# Shaping a nanobody against polyamine aminopropyltransferase

The target is a polyamine aminopropyltransferase from Betaproteobacteria, or possibly one domain of that enzyme.

Target sequence: MKRALPEVNFSDFGEVRYLHLGTEWVQGSMKLDAPFEIELEYVQRMMAWLLFVDPAEVAKRHAMQLGLGAASLTKFCRKTLRMRTTAIELNPQVVAACRGWFKLPADDAKLRVVVADAQTEIRKPEWQGTVDALQVDLYDHEAAAPVLDSEDFYADCRRLLTEDGCMTVNLFGRSSSYERSVEKIAAAFGQEALWAFRPTREGNTIVLAQRSPSRPKRPALAERAQSIQTRWHLPAPKWLRVFKPIDR

The site combines strand residues such as F13, Y18 and F172 with loops at T23 to V26, E142 to A145 and P199 to G203. The binder is a 126-residue nanobody with three binding loops, CDR1 to CDR3.

Starting nanobody: QVQLVESGGGLVQPGGSLRLSCAASGSISRISIRGWYRQAPGKQRELVAHISFIGITRYADSVKGRFTISRDNAKNTVYLQMNSLKPEDTAVYYCNERPALGRSADPDDDDGYDSWGQGTQVTVSS

The predicted pose of the binder on its target:
């Protein structure tokens, strides 16, 4: 049981601050002049669950992040969307860095940052059936695979969700691990529940899984995407060109 | 689409120096890792050096202390200063560009997101 957690550092380049976990790889970012906006395209795409929610109901819902990164999703969900927000992070130094360098607010009545192993924490009774938007970003660049990626893990993720809840997961689209991860998600959620983006230029491939499958028609999605852009300044209309159900 | 053009290769005597350049154009990732690889005849391609968008460098053990990688972000150009050249440095040198987020660290993983130049020949012989 010897698990060395990486050193936590940051770098500034242009008007952006980048989080590093002991390597040259970027684990998250923040615009220095707009710290509550989401800077990275794939992180913006992790908000695709908004396509399936009435905008008026968003602030009443619960977002949970597995993997904190530079707290971009956590800050956005708590401050911009005004949601109840829970983040689960294994490394307490990442939490400290997010508070000290990345403008993560202190916990309050609607914000809770939990230092824990996500695999263990999500099995606790207090979380079951309580999450409307589950956002999973646990990718290990050295292993070229997510650190938690079993069918049992995705089944545990599904049990967290409310009836109308969704999970979004950061994967990498042409890696051999991508297809294996999608198969495991489909085994847990059902094939009909899955949507995917085409990869970003950097290779990030966001997969969305619904607890209760639905396939709104394209005009309804377009109307919703425009509302998302107007309300929250996310590029949701652009998502519709690259975000589709995964059909067999 | 990123296009990479190498220059600066050539024939040089042992102990000599060369400076390779790699100019990038097109849709260049802001947060890229740029690198040099080399492939000698009959050998597998190997990392020589890479440099992140913020200047963090790595070098193969065989070139440490002799080679220096640098980048000029204004020109989208990466350089490899090669000093104290040896016959075993003879190879085709390729530059590459890879995003600093969301990609495999394994150089053999074919994820399709790296961009590669056409290569430039470096020959070290008397």
């Amino acid at each position: 049981m010897k698990r060395a957690l990486p050193e936590v550092n940051f770098s500034d380049f242009g008007e952006v601050r980048y989080l590093h976990l002991g390597t040259e790889w970027v684990q998250g970012s923040m615009k220095l002049d707009a710290p509550f906006e989401i800077e990275l395209e794939y992180v913006q795409r992790m908000m695709a669950w908004l396509l399936f929610v009435d905008p008026a109901e968003v602030a009443k819902r619960h977002a949970m992040q597995l993997g904190l990164g530079a707290a971009s999703l956590t800050k956005f969900c708590r401050k911009t969307l005004r949601m109840r927000t829970t983040a689960i992070e294994l490394n307490p130094q990442v939490v400290a860095a997010c508070r000290g360098w990345f403008k993560l607010p202190a916990d309050d009545a609607k914000l809770r940052v939990v230092v824990a192993d996500a695999q263990t924490e999500i099995r606790k009774p207090e979380w079951q059936g309580t999450v409307d938007a589950l956002q999973v970003d646990l990718y290990d660049h050295e292993a070229a695979a997510p650190v938690l990626d079993s069918e049992d893990f995705y089944a545990d993720c599904r049990r967290l969700l409310t009836e109308d809840g969704c999970m979004t997961v950061n994967l990498f689209g042409r890696s051999s691990s991508y297809e294996r991860s999608v198969e495991k998600i489909a085994a847990a959620f059902g094939q009909e529940a899955l949507w995917a983006f085409r990869p970003t230029r950097e290779g990030n491939t966001i997969v969305l899984a619904q607890r209760s499958p639905s396939r709104p028609k394209r005009p309804a999605l377009a109307e919703r995407a425009q509302s998302i852009q107007t309300r929250w300044h996310l590029p949701a209309p652009k998502w519709l060109r690259v975000f589709k159900p995964i059909d067999r | 689409q990123v296009q990479l053009v190498e220059s600066g290769g050539g024939l040089v005597q042992p102990g000599g120096s060369l400076r390779l350049s790699c100019a990038a154009s097109g849709s260049i990732s802001r947060i890229s890792i740029r690198g040099w690889y080399r492939q000698a005849p009959g050998k597998q391609r190997e990392l020589v050096a890479h440099i992140s968008f913020i200047g963090i460098t790595r070098y193969a053990d065989s070139v440490k202390g002799r080679f220096t990688i640098s980048r000029d972000n204004a020109k989208n150009t990466v350089y490899l200063q090669m000093n104290s050249l040896k016959p075993e440095d003879t190879a085709v040198y390729y530059c590459n560009e890879r995003p600093a987020l969301g990609r495999s660290a394994d150089p053999d993983d074919d994820d399709g997101y790296d961009s590669w130049g056409q290569g430039t020949q470096v020959t070290v012989s008397s």

Residues are numbered sequentially along each chain, not by an antibody scheme. None of these nanobodies has been made or assayed, so every structure and outcome is a computed prediction. All changes are to the binder, and each round is built on and compared with the best design so far.

## Round 1: R30->Y

What happens when tyrosine replaces this CDR1 arginine?

Result: Predicted binding is reduced, and R30 stays. The arginine hydrogen-bonds to the backbone of target F13. Tyrosine is uncharged and less flexible, which may suit the spot poorly, but the variant has no reliable placement on the target to confirm this.

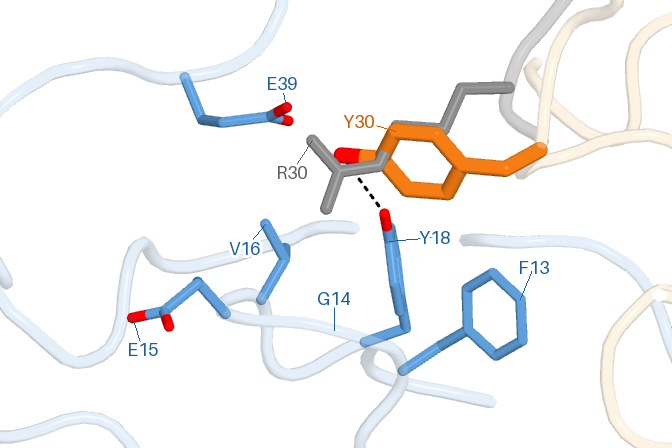
R30->Y near target F13, Y18 and E39, with the old side chain in gray, the new one in orange and target residues in blue. These views use one predicted model apiece and draw its polar contacts as dashes; the text counts only contacts that most of the models share.

## Round 2: I33->F

How does an aromatic ring fare at this CDR1 position?

Result: Predicted binding is essentially unchanged, so I33 remains. Both side chains rest against target E24 and W25, and binder I31 adds a contact with target V26. The ring fits but reaches no new partner.

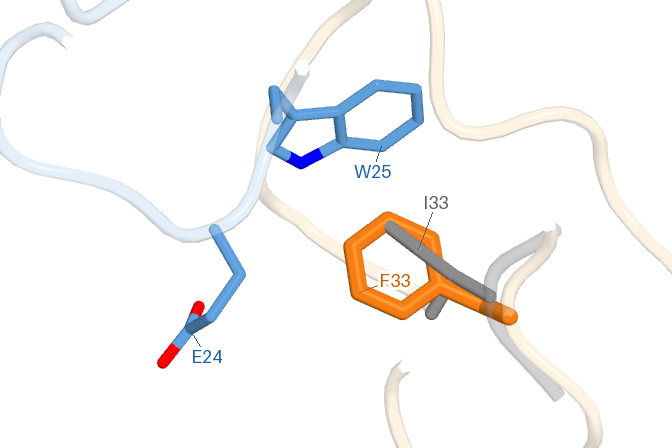
I33->F beside target E24 and W25.

## Round 3: Y113->H

What follows from trading this CDR3 tyrosine for histidine?

Result: The variant ranks about level and is not kept. Tyrosine lies against target R174, P199 and G203. The smaller, more polar histidine instead contacts R201, E202 and G203 and hydrogen-bonds to the R201 backbone, apparently an even exchange.

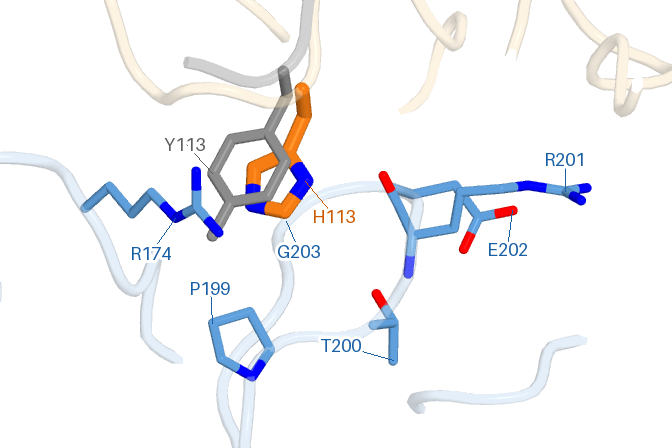
Y113->H with target R174 and P199 to G203.

## Round 4: P99->R and R103->L

What if CDR3 gains an arginine in one place and gives one up in another?

Result: The pair scores below the best design so far and is dropped. Binder P99 originally touches target E202, and binder R103 leans on target W25. An arginine near a glutamate sounds attractive, but no dependable bound structure emerges, and either change could be responsible.

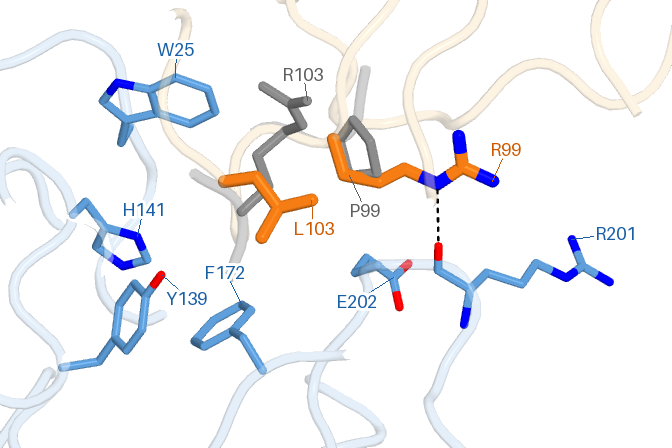
P99->R and R103->L near target W25, H141 and E202.

## Round 5: I33->A

What does trimming this CDR1 side chain to a methyl group do?

Result: Predicted affinity stays about the same, and I33 is retained. Alanine gives up isoleucine's contacts with target E24 and W25. Elsewhere, binder I31, F53 and A100 pick up target V26, H20 and W25 respectively, while binder R30 and I54 lose target F13 and binder I56 loses E24. Together with round 2, this suggests that size matters little at position 33.

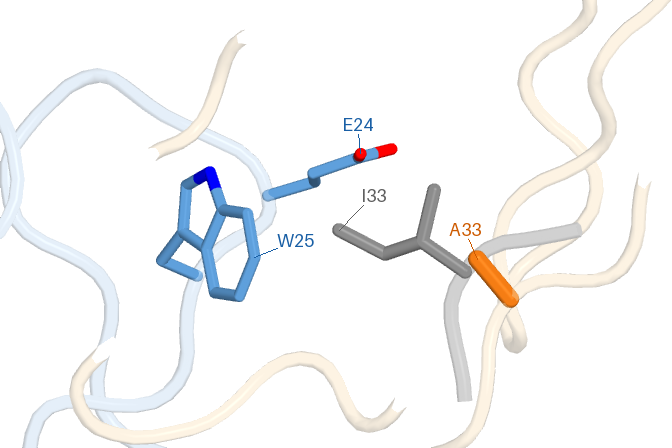
I33->A beside target E24 and W25.

## Round 6: F53->Y and L101->K

How does the design respond to a hydroxyl in CDR2 and a positive charge in CDR3?

Result: Predicted affinity is lower, so neither change is kept. Binder F53 sits against target F13, Y18 and V26, and binder L101 against V26, L40 and E202. Polar groups may be costly among these mostly hydrophobic partners, though the variant's placement is too uncertain to show it, and neither change is tried alone.

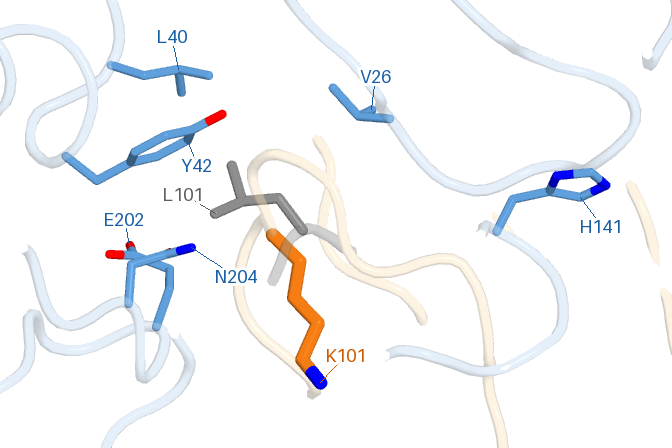
L101->K near target V26, L40, Y42 and E202.

## Round 7: A100->W and A105->N

What happens when two CDR3 alanines grow larger?

Result: This design ranks lower, and both alanines stay. Binder A100 and A105 form backbone-to-backbone hydrogen bonds with target V26 and H141 respectively. Such bonds need a close approach, which bigger side chains might obstruct. Without a trustworthy model of the variant bound, that remains a guess.

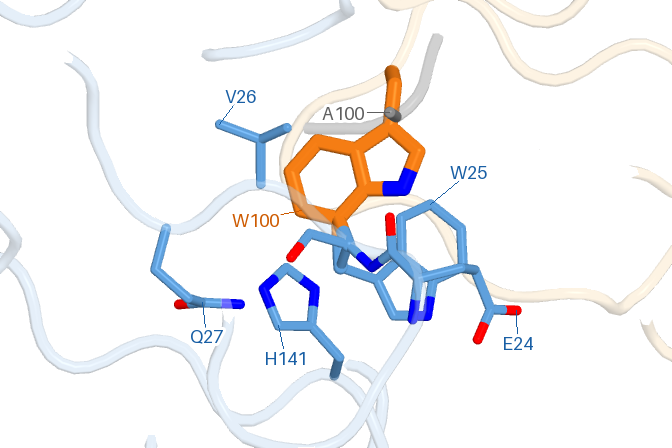
A100->W near target E24, W25 and V26.

## Round 8: I54->L and P99->S

What comes of reshaping a CDR2 side chain while replacing a CDR3 proline with serine?

Result: Predicted binding is greatly improved, and both changes carry forward. Leucine keeps isoleucine's contacts with target S11 and F13 and adds H20. Serine touches target E202, as proline did. Binder H50 now also packs against target E24, binder I56 reaches H20, and binder R58 gains a salt bridge to E142.

Leucine branches farther from the backbone and may fit the strand surface better, while serine may let CDR3 relax, but their shares cannot be separated. Binder R30 loses its bond to target F13 here, so that bond alone is unlikely to explain round 1.

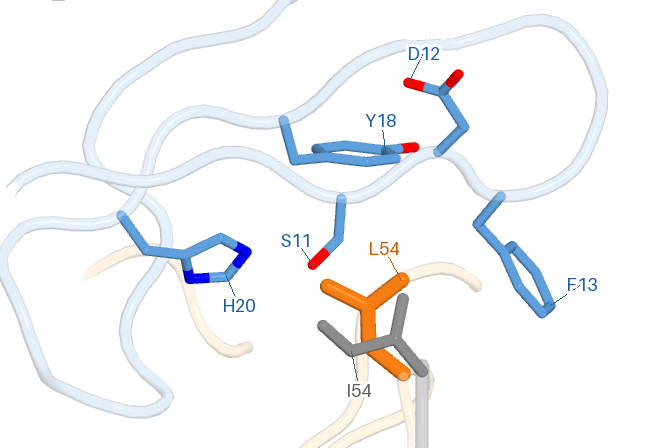
I54->L with target S11, F13, Y18 and H20.

## Round 9: F53->M and A100->I

What if a CDR2 ring becomes a flexible chain and a CDR3 alanine becomes branched?

Result: The pair scores far below the best design so far and is discarded. Binder F53 contacts target F13, Y18 and V26, while binder A100 both touches V26 and bonds to its backbone. The variant settles into no credible complex. Both replacements are hydrophobic, so shape probably matters at one or both positions.

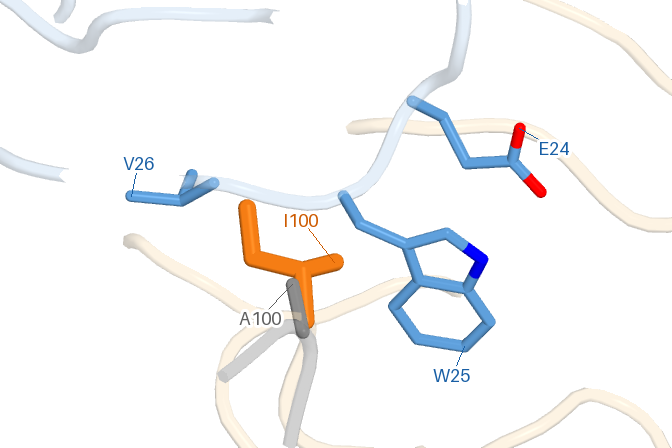
A100->I near target E24, W25 and V26.

## Round 10: S104->R

How does a long, charged side chain fare at this CDR3 position?

Result: Predicted binding is about unchanged, and S104 stays. Serine only grazes target A144, F172 and S177, and arginine finds no lasting partner, so little seems to be gained or lost.

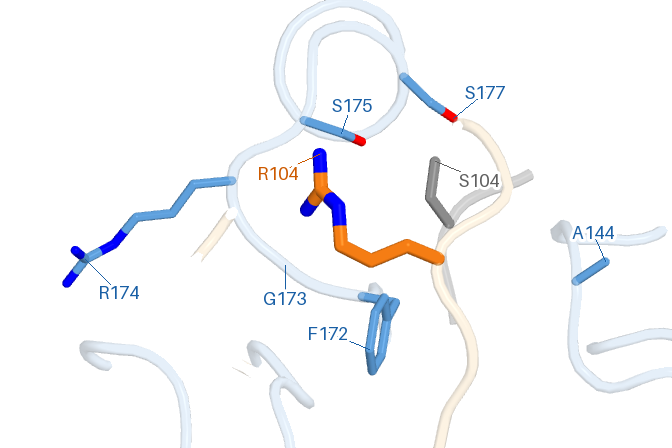
S104->R near target A144, F172 and S177.

## Round 11: I28->M

What does methionine do in place of this CDR1 isoleucine?

Result: The two designs rank about equally, so I28 remains. Neither side chain consistently touches the target. Binder L54 gains target Y18 and binder H50 stops packing against E24, with no evident net effect.

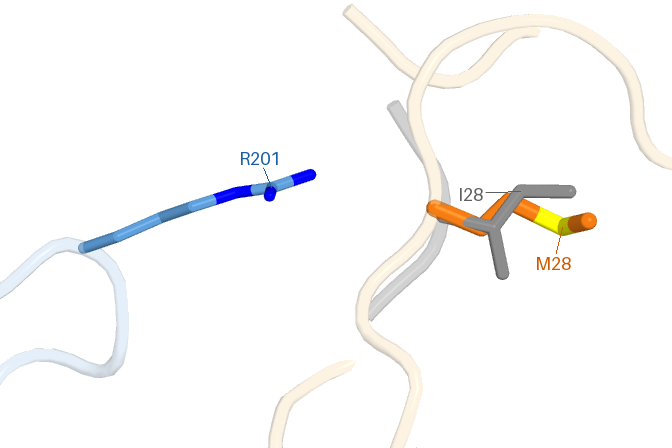
I28->M with target R201.

## Round 12: I56->F and R58->N

What happens when CDR2 takes on a ring and gives up a charge?

Result: Predicted affinity is lower, and the pair is set aside. Binder I56 touches target H20 and E24, whereas phenylalanine touches only E24. Binder R58 forms salt bridges with target E24 and E142, whereas the shorter, neutral asparagine makes just a hydrogen bond to E24. Binder H50 also loses its packing on E24. The missing salt bridges are a plausible cause, but the ring may contribute too.

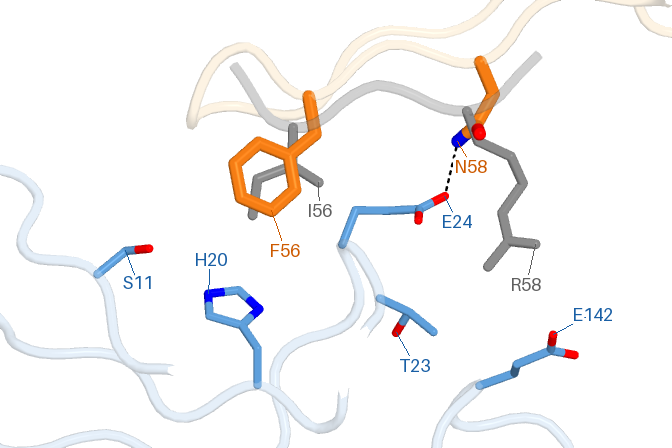
I56->F and R58->N with target H20, E24 and E142.

## Round 13: S29->T

What is the effect of one extra methyl group here in CDR1?

Result: Predicted affinity is comparable, and S29 is kept. Serine has no regular target contact, and threonine merely brushes target E202. Binder S99 gains contact with target F172 and a bond to the E202 backbone. Binder L54 trades target S11 and H20 for Y18, which binder I31 releases. These shifts appear to cancel.

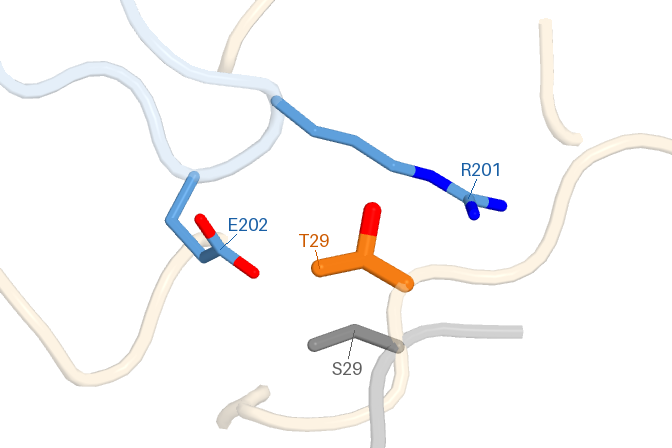
S29->T near target R201 and E202.

## Round 14: I56->L

Does the branching of this CDR2 side chain matter?

Result: The variant ranks about the same, so I56 stays. Both isomers contact target H20 and E24, suggesting that either shape serves. Binder L54 gains target Y18 and binder D106 bonds to the backbone of target S177, without a clear benefit.

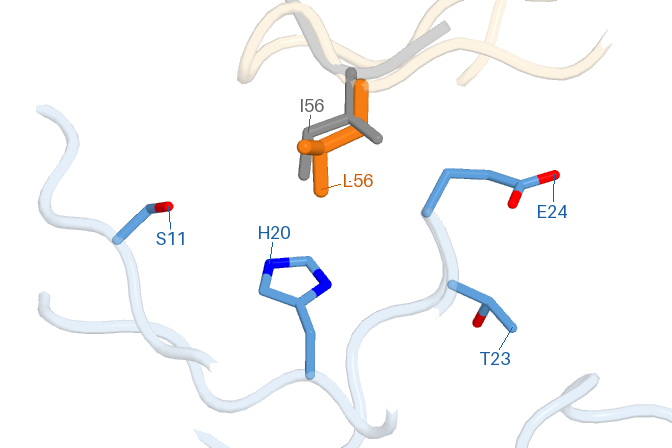
I56->L beside target H20 and E24.

## Round 15: Y113->F

What happens when this CDR3 tyrosine loses its hydroxyl?

Result: Predicted affinity is higher, and F113 carries forward. Tyrosine by now contacts target F172, P199, R201, E202 and G203. Phenylalanine keeps them all and adds R174. Nearby, binder D111 comes to rest on target G173 and gains hydrogen bonds involving backbone atoms with R174 and S175.

A nonpolar ring may nestle better here and draw the loop closer. That would fit the lack of gain from polar histidine, although round 3 used an earlier design.

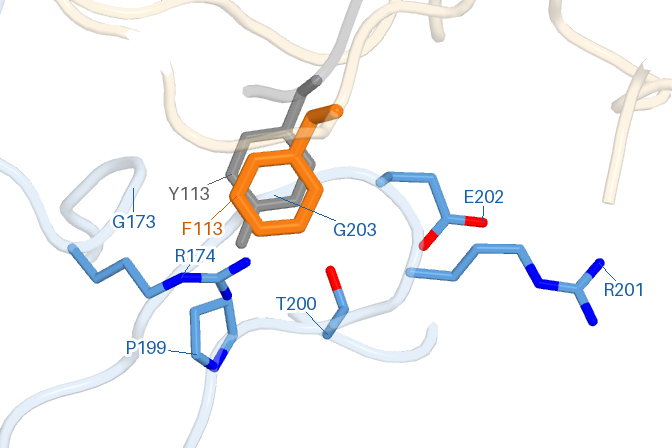
Y113->F with target R174 and P199 to G203.

## Round 16: I31->L and R34->M

How does CDR1 respond to a shifted branch and one less charge?

Result: The pair scores above the best design so far, and both changes are kept. Leucine lies against target Y18, as isoleucine did, and neither residue at position 34 steadily touches the target. Binder L54 swaps target H20 for Y18, and binder I33 loses E24. These contacts do not explain the gain, and neither change can be credited alone.

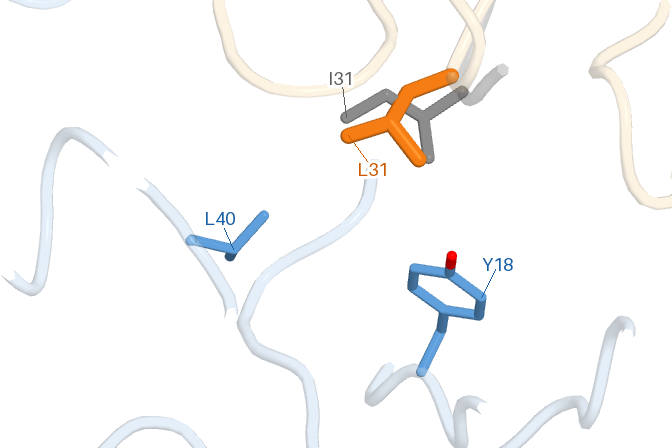
I31->L near target Y18 and L40.

## The final design

The best design overall carries I31->L, R34->M, I54->L, P99->S and Y113->F. It ranks far higher than the starting nanobody, and its interface is predicted with confidence.

Final nanobody: QVQLVESGGGLVQPGGSLRLSCAASGSISRLSIMGWYRQAPGKQRELVAHISFLGITRYADSVKGRFTISRDNAKNTVYLQMNSLKPEDTAVYYCNERSALGRSADPDDDDGFDSWGQGTQVTVSS

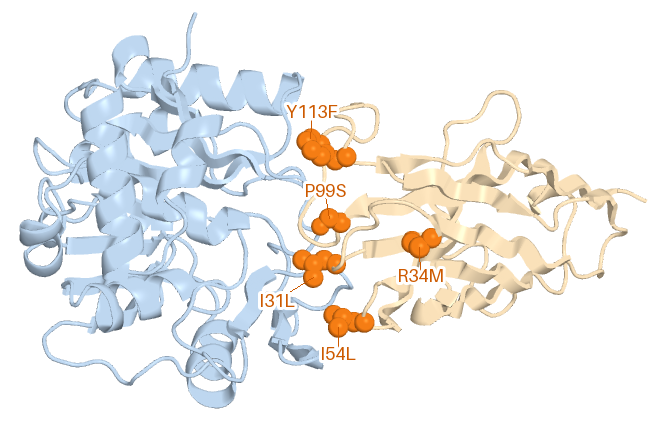
The final complex, with the target in pale blue, the binder in pale orange and side chains that differ from the start as orange spheres.

## What this target wants from a binder

The predictions favor hydrophobic side chains over target F13, Y18, V26 and L40, supplied by binder L31, F53, L54 and L101. Isoleucine or leucine at binder position 56 covers target H20 and E24. Phenylalanine at 113, the only gain traced to a single change, lies between target F172, R174 and the P199 to G203 loop.

They also favor positive charges facing the target's glutamates. In the final model, binder R30 pairs with E39, R58 with E24 and E142, and R103 with E142. CDR3 follows the target closely, with S99 against target E202, small alanines at 100 and 105 bonding to the backbones of V26 and A144, and D109 and D111 hydrogen-bonding to S175.

Binder positions 28, 29, 33 and 104 tolerate the changes tried without a predicted gain. The predictions disfavor tyrosine at 30. More tentatively, since these changes come only in pairs, they argue against polar groups at 53 and 101, losing the ring at 53, bulk at 56, 99, 100 or 105, and removing the arginines at 58 and 103.